The target is a nuclear transport factor 2 family protein from Chelativorans xinjiangense.

Target sequence: MSELGLEQLEQWLAGYKHSWEKQDVDAFVSLYTDDAVYVDRPFSEPVQARDFHRFWTELATRQAQNHIEFEVLGVNGPVGIAHFRANYYRTTTGEHRTGDGIFVLSFDESGRCRVFREWQHWYPVDGKPAR

Starting minibinder sequence: MEELKELILELYNKVDEVKEEEENEEFIEFLEYILQRLEFVYQLLVSVEENGVPDTDRIKELAYSKYEQAKEEAEELFEEIEEYEEEQ

Co-folded model of the target and the binder:
């Protein structure tokens, strides 16, 4: 997509919200192109689209009662940036976790995401007592 | 944006220096948490610049707010560390 619109980004983010909150893995995979990559911080191996279904299926076993809200920060060309706040319960410990971060997203001509980048942090860290 | 990025880097370096000297596991974990928050804010500004996103006023507001929150948490933690060391 040579020019991403704000409404198109908002619709995509609504699809992400639905997919993550309902843990609908098929809906989640449908948001991306067949050649999409998920790119996380330095030192992480990118996850390829062919692995997204497995990746998200496994992640869903560790998270419950997911909730996410977005604020669109801007668009330029095929790129959109959004701020998110999120929370879930870790299924292994019952711990409530709160997340804060950004998505930096590149889209193709069909409006599906081709490159998904995120920078995020979650609290509390690994279930240890907060300070 | 360059001024805020400098402030973020200054705080990041200070927190990282304290973490390198620290032996208390709980303090190290919270210092790491603060470093992650500062990296997040820094990368927001970098991403906006690299992608040429217009109308940056809200983004600057958000970045300043998150920077200030991290700074307050760091200052409180530095005081806790000092108090702990005085009790040893």
């Amino acid at each position: 997509m040579s020019e991403l619109g704000l409404e198109q980004l908002e619709q995509w983010l609504a699809g992400y919200k639905h997919s993550w909150e309902k843990q609908d893995v098929d809906a989640f995979v449908s948001l991306y192109t067949d050649d999409a990559v998920y790119v996380d911080r330095p030192f992480s191996e990118p996850v390829q689209a062919r692995d997204f279904h497995r990746f998200w299926t496994e992640l869903a076993t560790r998270q419950a009662q997911n909730h996410i809200e977005f604020e669109v920060l801007g668009v330029n060309g095929p790129v959109g940036i959004a701020h998110f706040r999120a929370n879930y319960y870790r299924t292994t410990t019952g711990e409530h976790r709160t997340g804060d971060g950004i998505f930096v997203l590149s889209f193709d001509e069909s409006g599906r995401c081709r490159v998904f980048r995120e920078w995020q942090h979650w609290y509390p860290v690994d279930g240890k007592p907060a300070r | 944006m360059e001024e805020l990025k400098e402030l973020i880097l200054e705080l990041y370096n200070k927190v990282d220096e304290v973490k390198e000297e620290e032996e208390n596991e709980e303090f190290i974990e919270f210092l790491e948490y603060i470093l992650q928050r500062l990296e997040f804010v820094y990368q927001l500004l970098v991403s906006v610049e690299e992608n040429g996103v217009p109308d940056t006023d809200r983004i600057k507001e958000l970045a300043y707010s998150k920077y200030e929150q991290a700074k307050e948490e760091a200052e409180e933690l530095f005081e806790e560390i000092e108090e702990y060391e005085e009790e040893q």

All structures and binding outcomes described here are computed predictions, not measurements.

## Candidate 1: K19Y

K19Y, compared with the starting design, is predicted to enhance affinity for the target. Lys19, in the binder's first helix, has no stable contact, whereas tyrosine packs against the target's Arg131. An aromatic ring plausibly suits arginine better than another positive charge does. The mutation is carried forward.

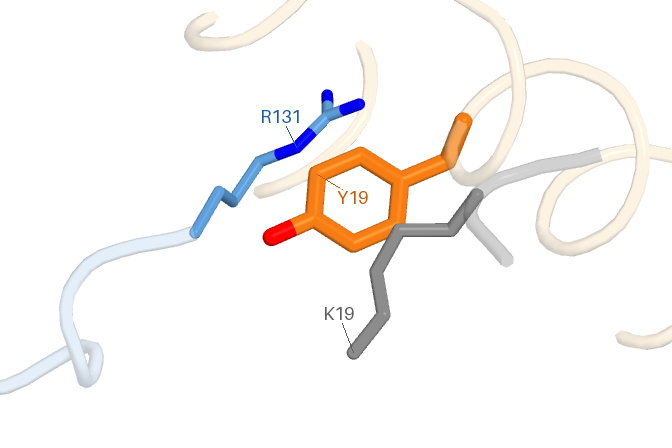
K19Y beside target Arg131, with the old side chain in gray, the new one in orange and target residues in blue. The close-ups each come from a single predicted structure, whose polar contacts are dashed; a bond that most other predictions lack is treated as absent in the text.

## Candidate 2: E20N and F40Y

For the variant with E20N and F40Y, predicted affinity declines. In the first helix, Asn20 gives up glutamate's slight contact with target Arg131. In the second, Tyr40 hydrogen-bonds to target Asp100 and keeps phenylalanine's packing on Asp100, Gly101 and His121, but trades Ile102 for Trp119. Either the lost charge or the cost of burying a hydroxyl could be responsible, and neither mutation is kept.

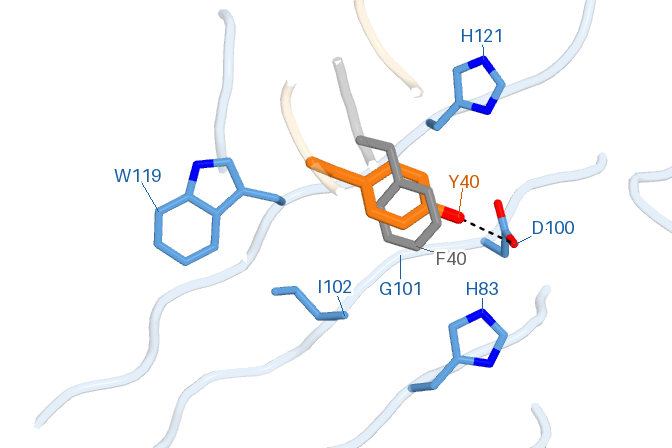
F40Y among target Asp100, Gly101, Ile102, Trp119 and His121.

## Candidate 3: E21K

Predicted binding after E21K is on par with that of the best design so far. Glu21, in the first helix, only grazes target Arg131, and lysine finds no lasting partner. The position seems too peripheral for a charge reversal to matter, and the mutation is set aside.

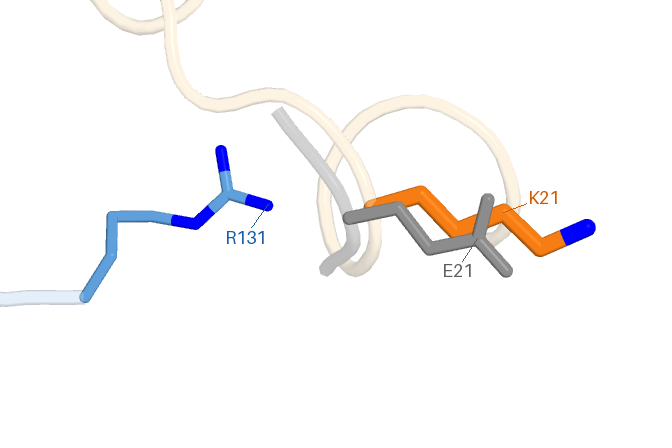
E21K near target Arg131.

## Candidate 4: E32A and L44N

Together, E32A and L44N are predicted to reduce affinity sharply, and the model cannot place the binder reliably. Both sit in the second helix, where Glu32 brushes target Val125 and Leu44 packs against Ile102. A polar amide would be a poor match for that hydrophobic patch, but the effects of the two mutations cannot be separated. Both are dropped.

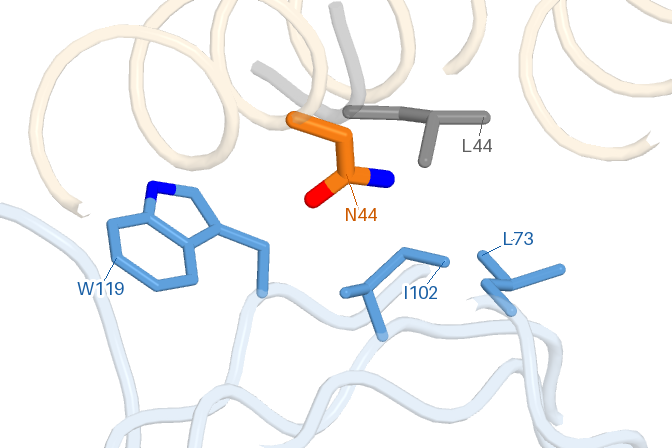
L44N with target Leu73, Ile102 and Trp119.

## Candidate 5: S47Y

With S47Y, predicted affinity falls steeply. Ser47, in the second helix, lightly touches target Ile81, Ile102, Val104 and Trp119. Tyrosine packs against Val104 and Trp119, but the binder shifts: its Asn51 loses both a backbone hydrogen bond to target Asn76 and contact with Val79, and its Val53 leaves Gly74. The ring appears too large for this space, and serine stays.

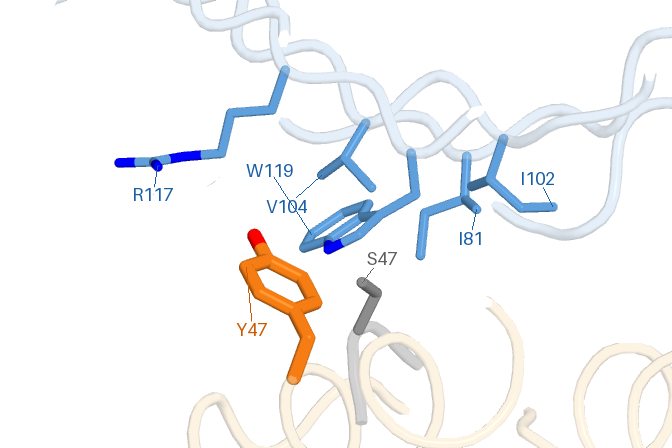
S47Y among target Ile81, Ile102, Val104, Arg117 and Trp119.

## Candidate 6: R37N and G52T

Predicted binding after R37N and G52T is far worse than that of the best design so far, with no dependable bound structure. Before the change, Arg37 in the second helix rests on target His121, and Gly52, in the following loop, makes a backbone hydrogen bond to Asn76. Asparagine may lack the reach, or branched threonine may strain the loop. Neither is kept.

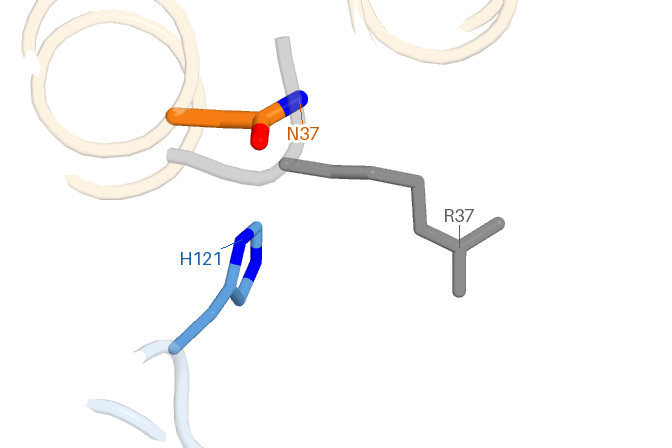
R37N beside target His121.

## Candidate 7: E32D

E32D, compared with the best design so far, is predicted to reduce affinity. The binder's Glu32 just reaches target Val125, while aspartate, with the same charge and one carbon fewer, makes no stable contact. Lost reach may contribute, as may aspartate's weaker preference for helices. Glutamate stays.

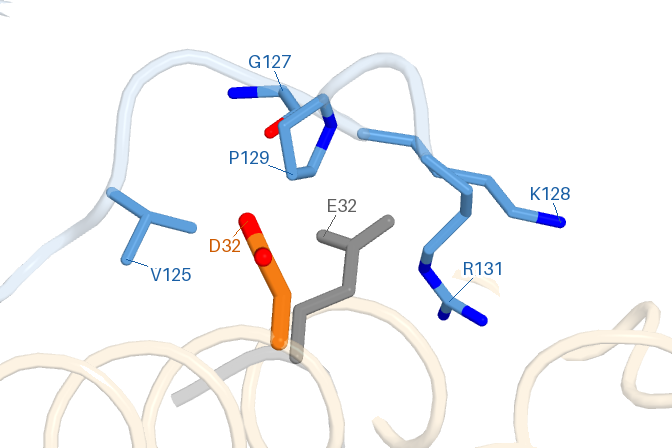
E32D near target Val125, Lys128, Pro129 and Arg131.

## Candidate 8: V53I

For the V53I variant, predicted affinity improves. Val53, in the loop between the binder's second and third helices, packs against target Gly74 and Ile81. Isoleucine keeps these contacts and extends to Val75 and Asn76, so its extra carbon probably covers the strand surface more fully. V53I joins K19Y in the best design so far.

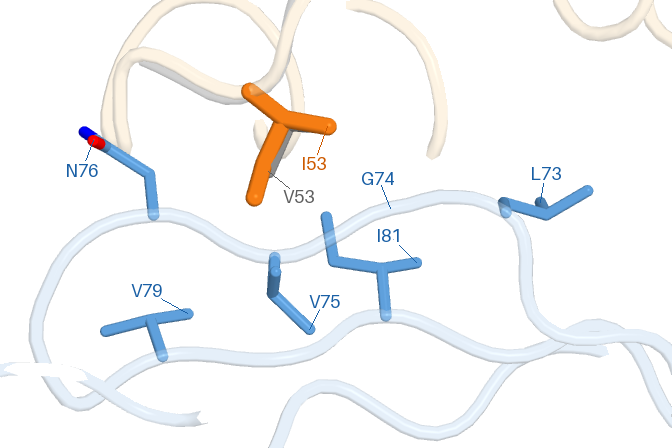
V53I against target Gly74, Val75, Asn76 and Ile81.

## Candidate 9: E32F

Predicted binding after E32F matches that of the best design so far. In that design the binder's Glu32 lies against target Val125 and Pro129, and phenylalanine does the same. This target loop seems to accept a ring as readily as glutamate's carbon chain, with no need for the charge. The mutation is not adopted.

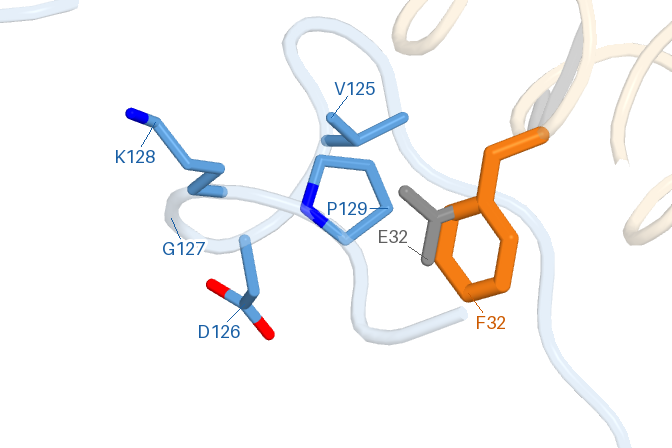
E32F beside the target loop from Val125 to Pro129.

## Candidate 10: L62E

L62E is predicted to weaken binding greatly. Leu62, in the third helix, packs against target Leu73 and His83, while glutamate holds neither. Other contacts go too: binder Arg37 and Phe40 lose their interactions with His121, and Ile53 leaves Asn76. A charged group probably cannot replace this hydrophobic support, so leucine stays.

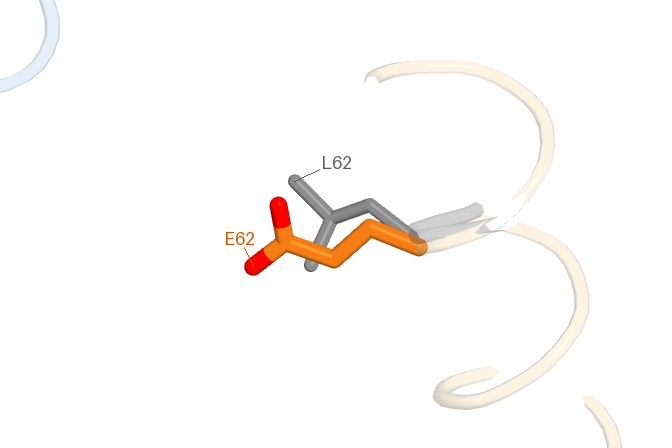
L62E, with the old binder laid onto the new pose and no target residue close enough to be drawn.

## Candidate 11: Q36M and I53K

For the variant with Q36M and I53K, predicted affinity drops sharply, and the binder's placement becomes uncertain. Gln36, in the second helix, has only glancing contacts with target Gln120, His121, Trp122 and Val125, whereas Ile53 lies firmly on Gly74, Val75, Asn76 and Ile81. A charge on that largely nonpolar patch is a plausible cause, though methionine may also contribute. Both are discarded.

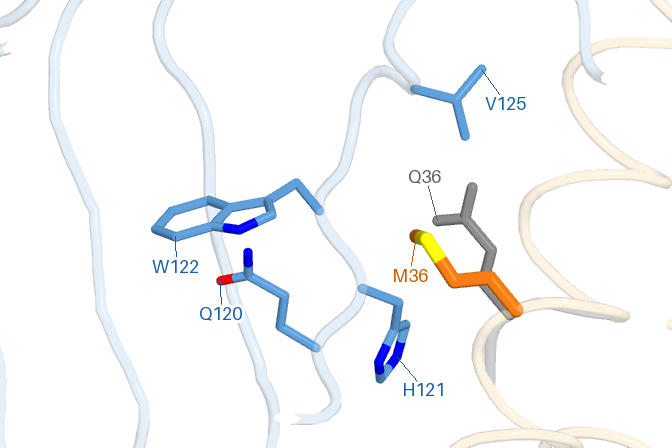
Q36M near target Gln120, His121, Trp122 and Val125, with the variant laid onto the earlier design's pose.

## Candidate 12: E21K and E32F

Predicted binding after combining E21K and E32F is level with that of the best design so far. Lys21 skims target Arg131, where Glu21 now has no stable contact, and Phe32 takes over glutamate's packing on Val125 and Pro129. Two mutations that are neutral separately remain so together, and the pair is not adopted.

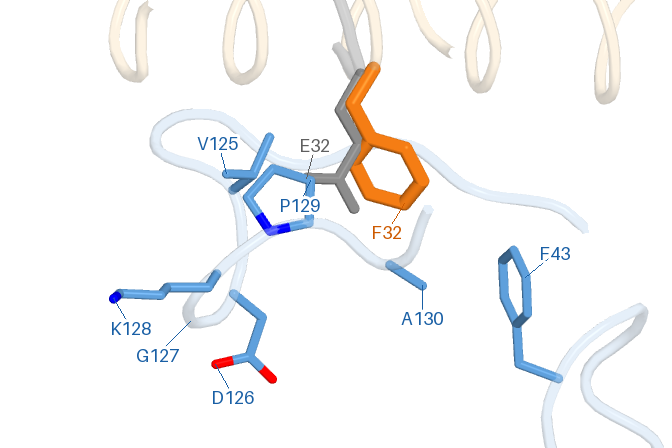
E32F with target Phe43 and the loop from Val125 to Ala130.

## Candidate 13: Q36S

Q36S is predicted to preserve affinity. Serine replaces the binder glutamine's loose contacts with a hydrogen bond to target His121, while binder Arg37 loses its own hydrogen bond to that residue. The histidine appears simply to swap partners, which could explain the lack of gain. Glutamine stays.

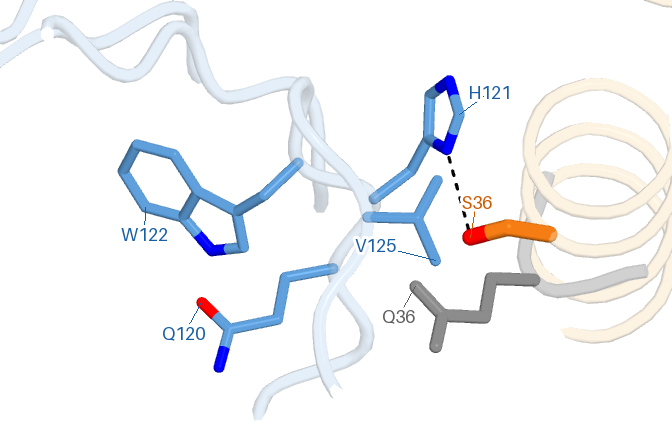
Q36S near target Gln120, His121, Trp122 and Val125.

## Candidate 14: G52L

With G52L, predicted affinity declines steeply. The binder's Gly52 hydrogen-bonds through its backbone to target Asn76, but leucine packs against Trp119 instead, and the whole binder shifts. Binder Gln36 gains a hydrogen bond to the backbone of Trp122, while Phe40 leaves Asp100 and Ile102. The loop's original seating seems to be worth more than the new contacts, and the mutation is dropped.

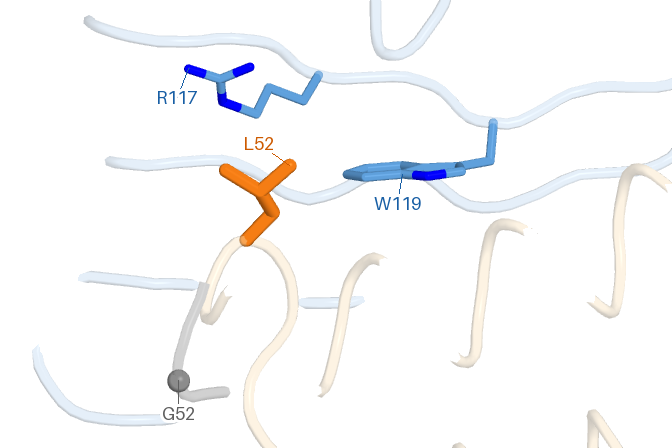
G52L near target Arg117 and Trp119, with the old binder laid onto the new pose.

## Candidate 15: G52D

Predicted binding after G52D is comparable to that of the best design so far. Aspartate retains the backbone hydrogen bond to target Asn76, and binder Phe40, Leu44 and Ser47 pick up contacts with His83, Leu73 and Val104, respectively. Aspartate often tolerates the turn shapes that favor glycine, which may explain the fit. With no predicted gain, glycine stays.

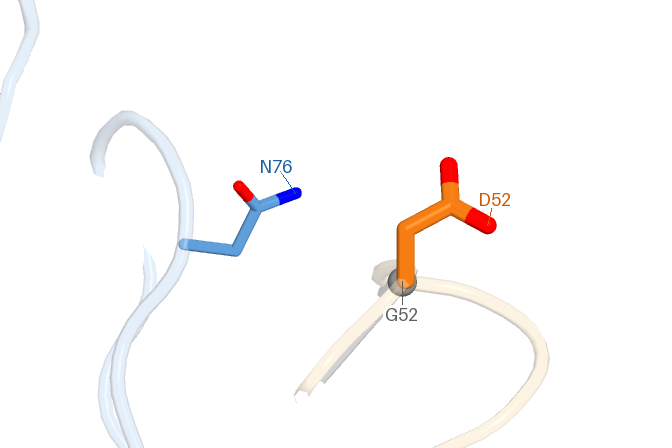
G52D beside target Asn76.

## Candidate 16: S47Y

S47Y, now in the design carrying V53I, is again predicted to reduce affinity sharply. Tyrosine turns serine's light contacts into packing on target Val104 and Trp119, and binder Asn51 once more loses Asn76 and Val79. The repeat supports the idea that bulk here pries the end of the helix off the target. The mutation is discarded.

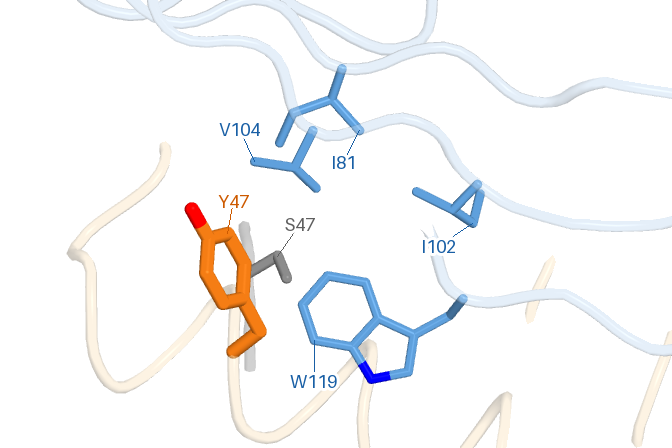
S47Y among target Ile81, Ile102, Val104 and Trp119.

## Candidate 17: G52E

For the G52E variant, predicted affinity falls markedly. The backbone hydrogen bond to target Asn76 survives, but binder Ile53 loses its packing on Asn76, and Arg58 its packing on Glu71. Since aspartate is tolerated, charge alone is an unlikely cause. Glutamate may fit the turn less well, though the contacts do not fully explain so large a loss. It is not kept.

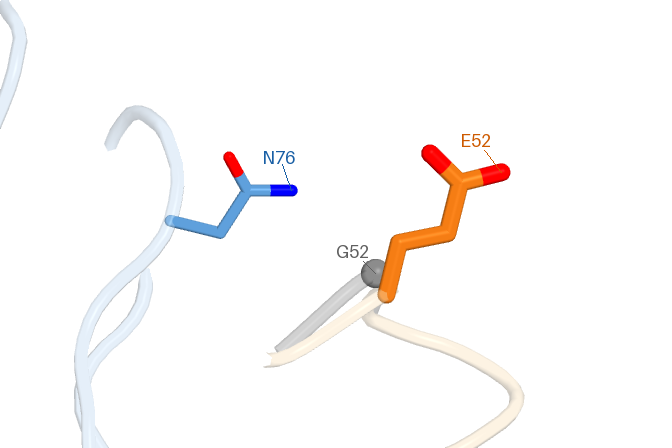
G52E beside target Asn76.

## Candidate 18: I53L

Predicted binding after I53L is about equal to that of the best design so far. Leucine packs against target Gly74 and Ile81 but gives up isoleucine's contacts with Val75 and Asn76. Those contacts therefore seem dispensable, and the earlier gain over valine may owe more to hydrophobic size. Isoleucine stays.

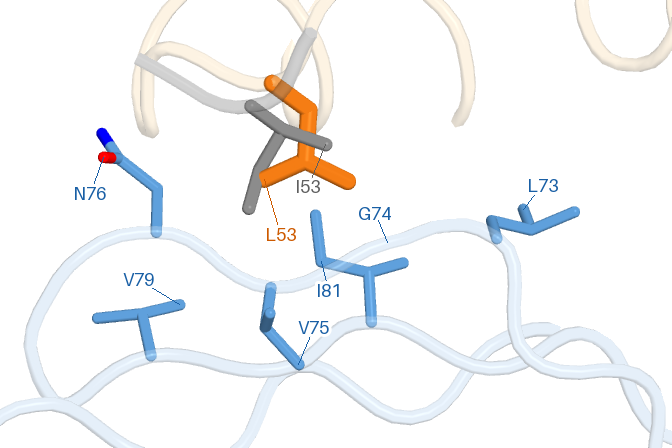
I53L with target Gly74, Val75, Asn76 and Ile81.

## Candidate 19: E21K and F40V

E21K with F40V, compared with the best design so far, is predicted to enhance affinity. Neither residue at binder position 21 has a stable contact. Val40 keeps phenylalanine's packing on target Gly101 and His121, and exchanges Asp100 and Ile102 for Trp119 and Gln120. Binder Lys66 gains packing and a hydrogen bond with His83, while Arg37 loses its hydrogen bond to His121.

Because E21K is neutral in earlier candidates, F40V is the likelier source of the gain, although it is never tested alone. A smaller side chain may let the helices settle more closely on the target's sheet. Both mutations are kept.

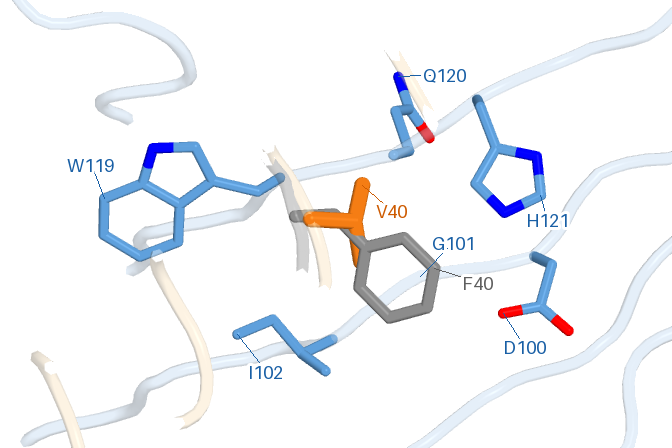
F40V among target Asp100, Gly101, Ile102, Trp119, Gln120 and His121.

## What the target wants from a binder

The best design overall carries K19Y, E21K, F40V and V53I. It is predicted to bind far better than the starting design, with a confidently modelled interface.

Final sequence: MEELKELILELYNKVDEVYEKEENEEFIEFLEYILQRLEVVYQLLVSVEENGIPDTDRIKELAYSKYEQAKEEAEELFEEIEEYEEEQ

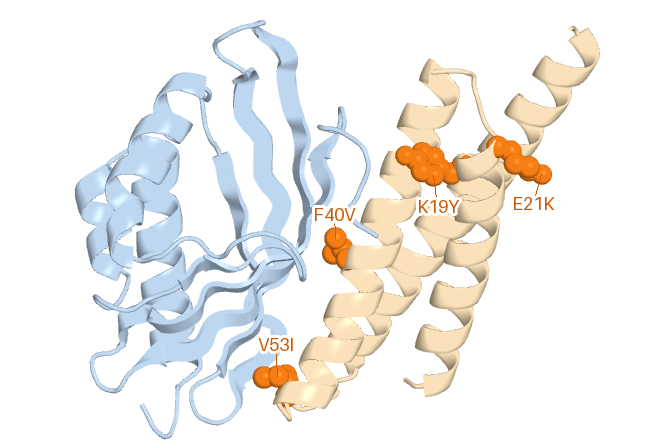
The final complex, with the target in pale blue, the binder in pale orange and side chains that differ from the start as orange spheres.

The predictions favor nonpolar side chains of moderate size against the target's sheet. On the binder, that means valine at 40 facing Gly101 and Trp119, leucine at 44 on Leu73 and Ile102, isoleucine or leucine at 53 on Gly74 and Ile81, and leucine at 62 on Leu73 and His83. The evidence for positions 40 and 44 comes from paired mutations. The predictions also favor a small residue at 47 and glycine or aspartate at 52, preserving the backbone hydrogen bonds from binder positions 51 and 52 to target Asn76.

Binder Tyr33 packs along target His121 to Val125, and Arg58 and Lys66 form salt bridges with Glu71 and Asp100, although none of these is tested by mutation. At the rim, tyrosine is favored over lysine at binder position 19, even though its contact with Arg131 is not evident in the final model. Positions 21, 32 and 36 tolerate some variation.

The predictions argue against charge at binder position 62, tyrosine at 47, leucine or glutamate at 52, and aspartate at 32. With less certainty, they also discourage polar or charged residues at 44 and 53. A new contact is unlikely to help if it unseats the binder's loop from the strand around target Asn76.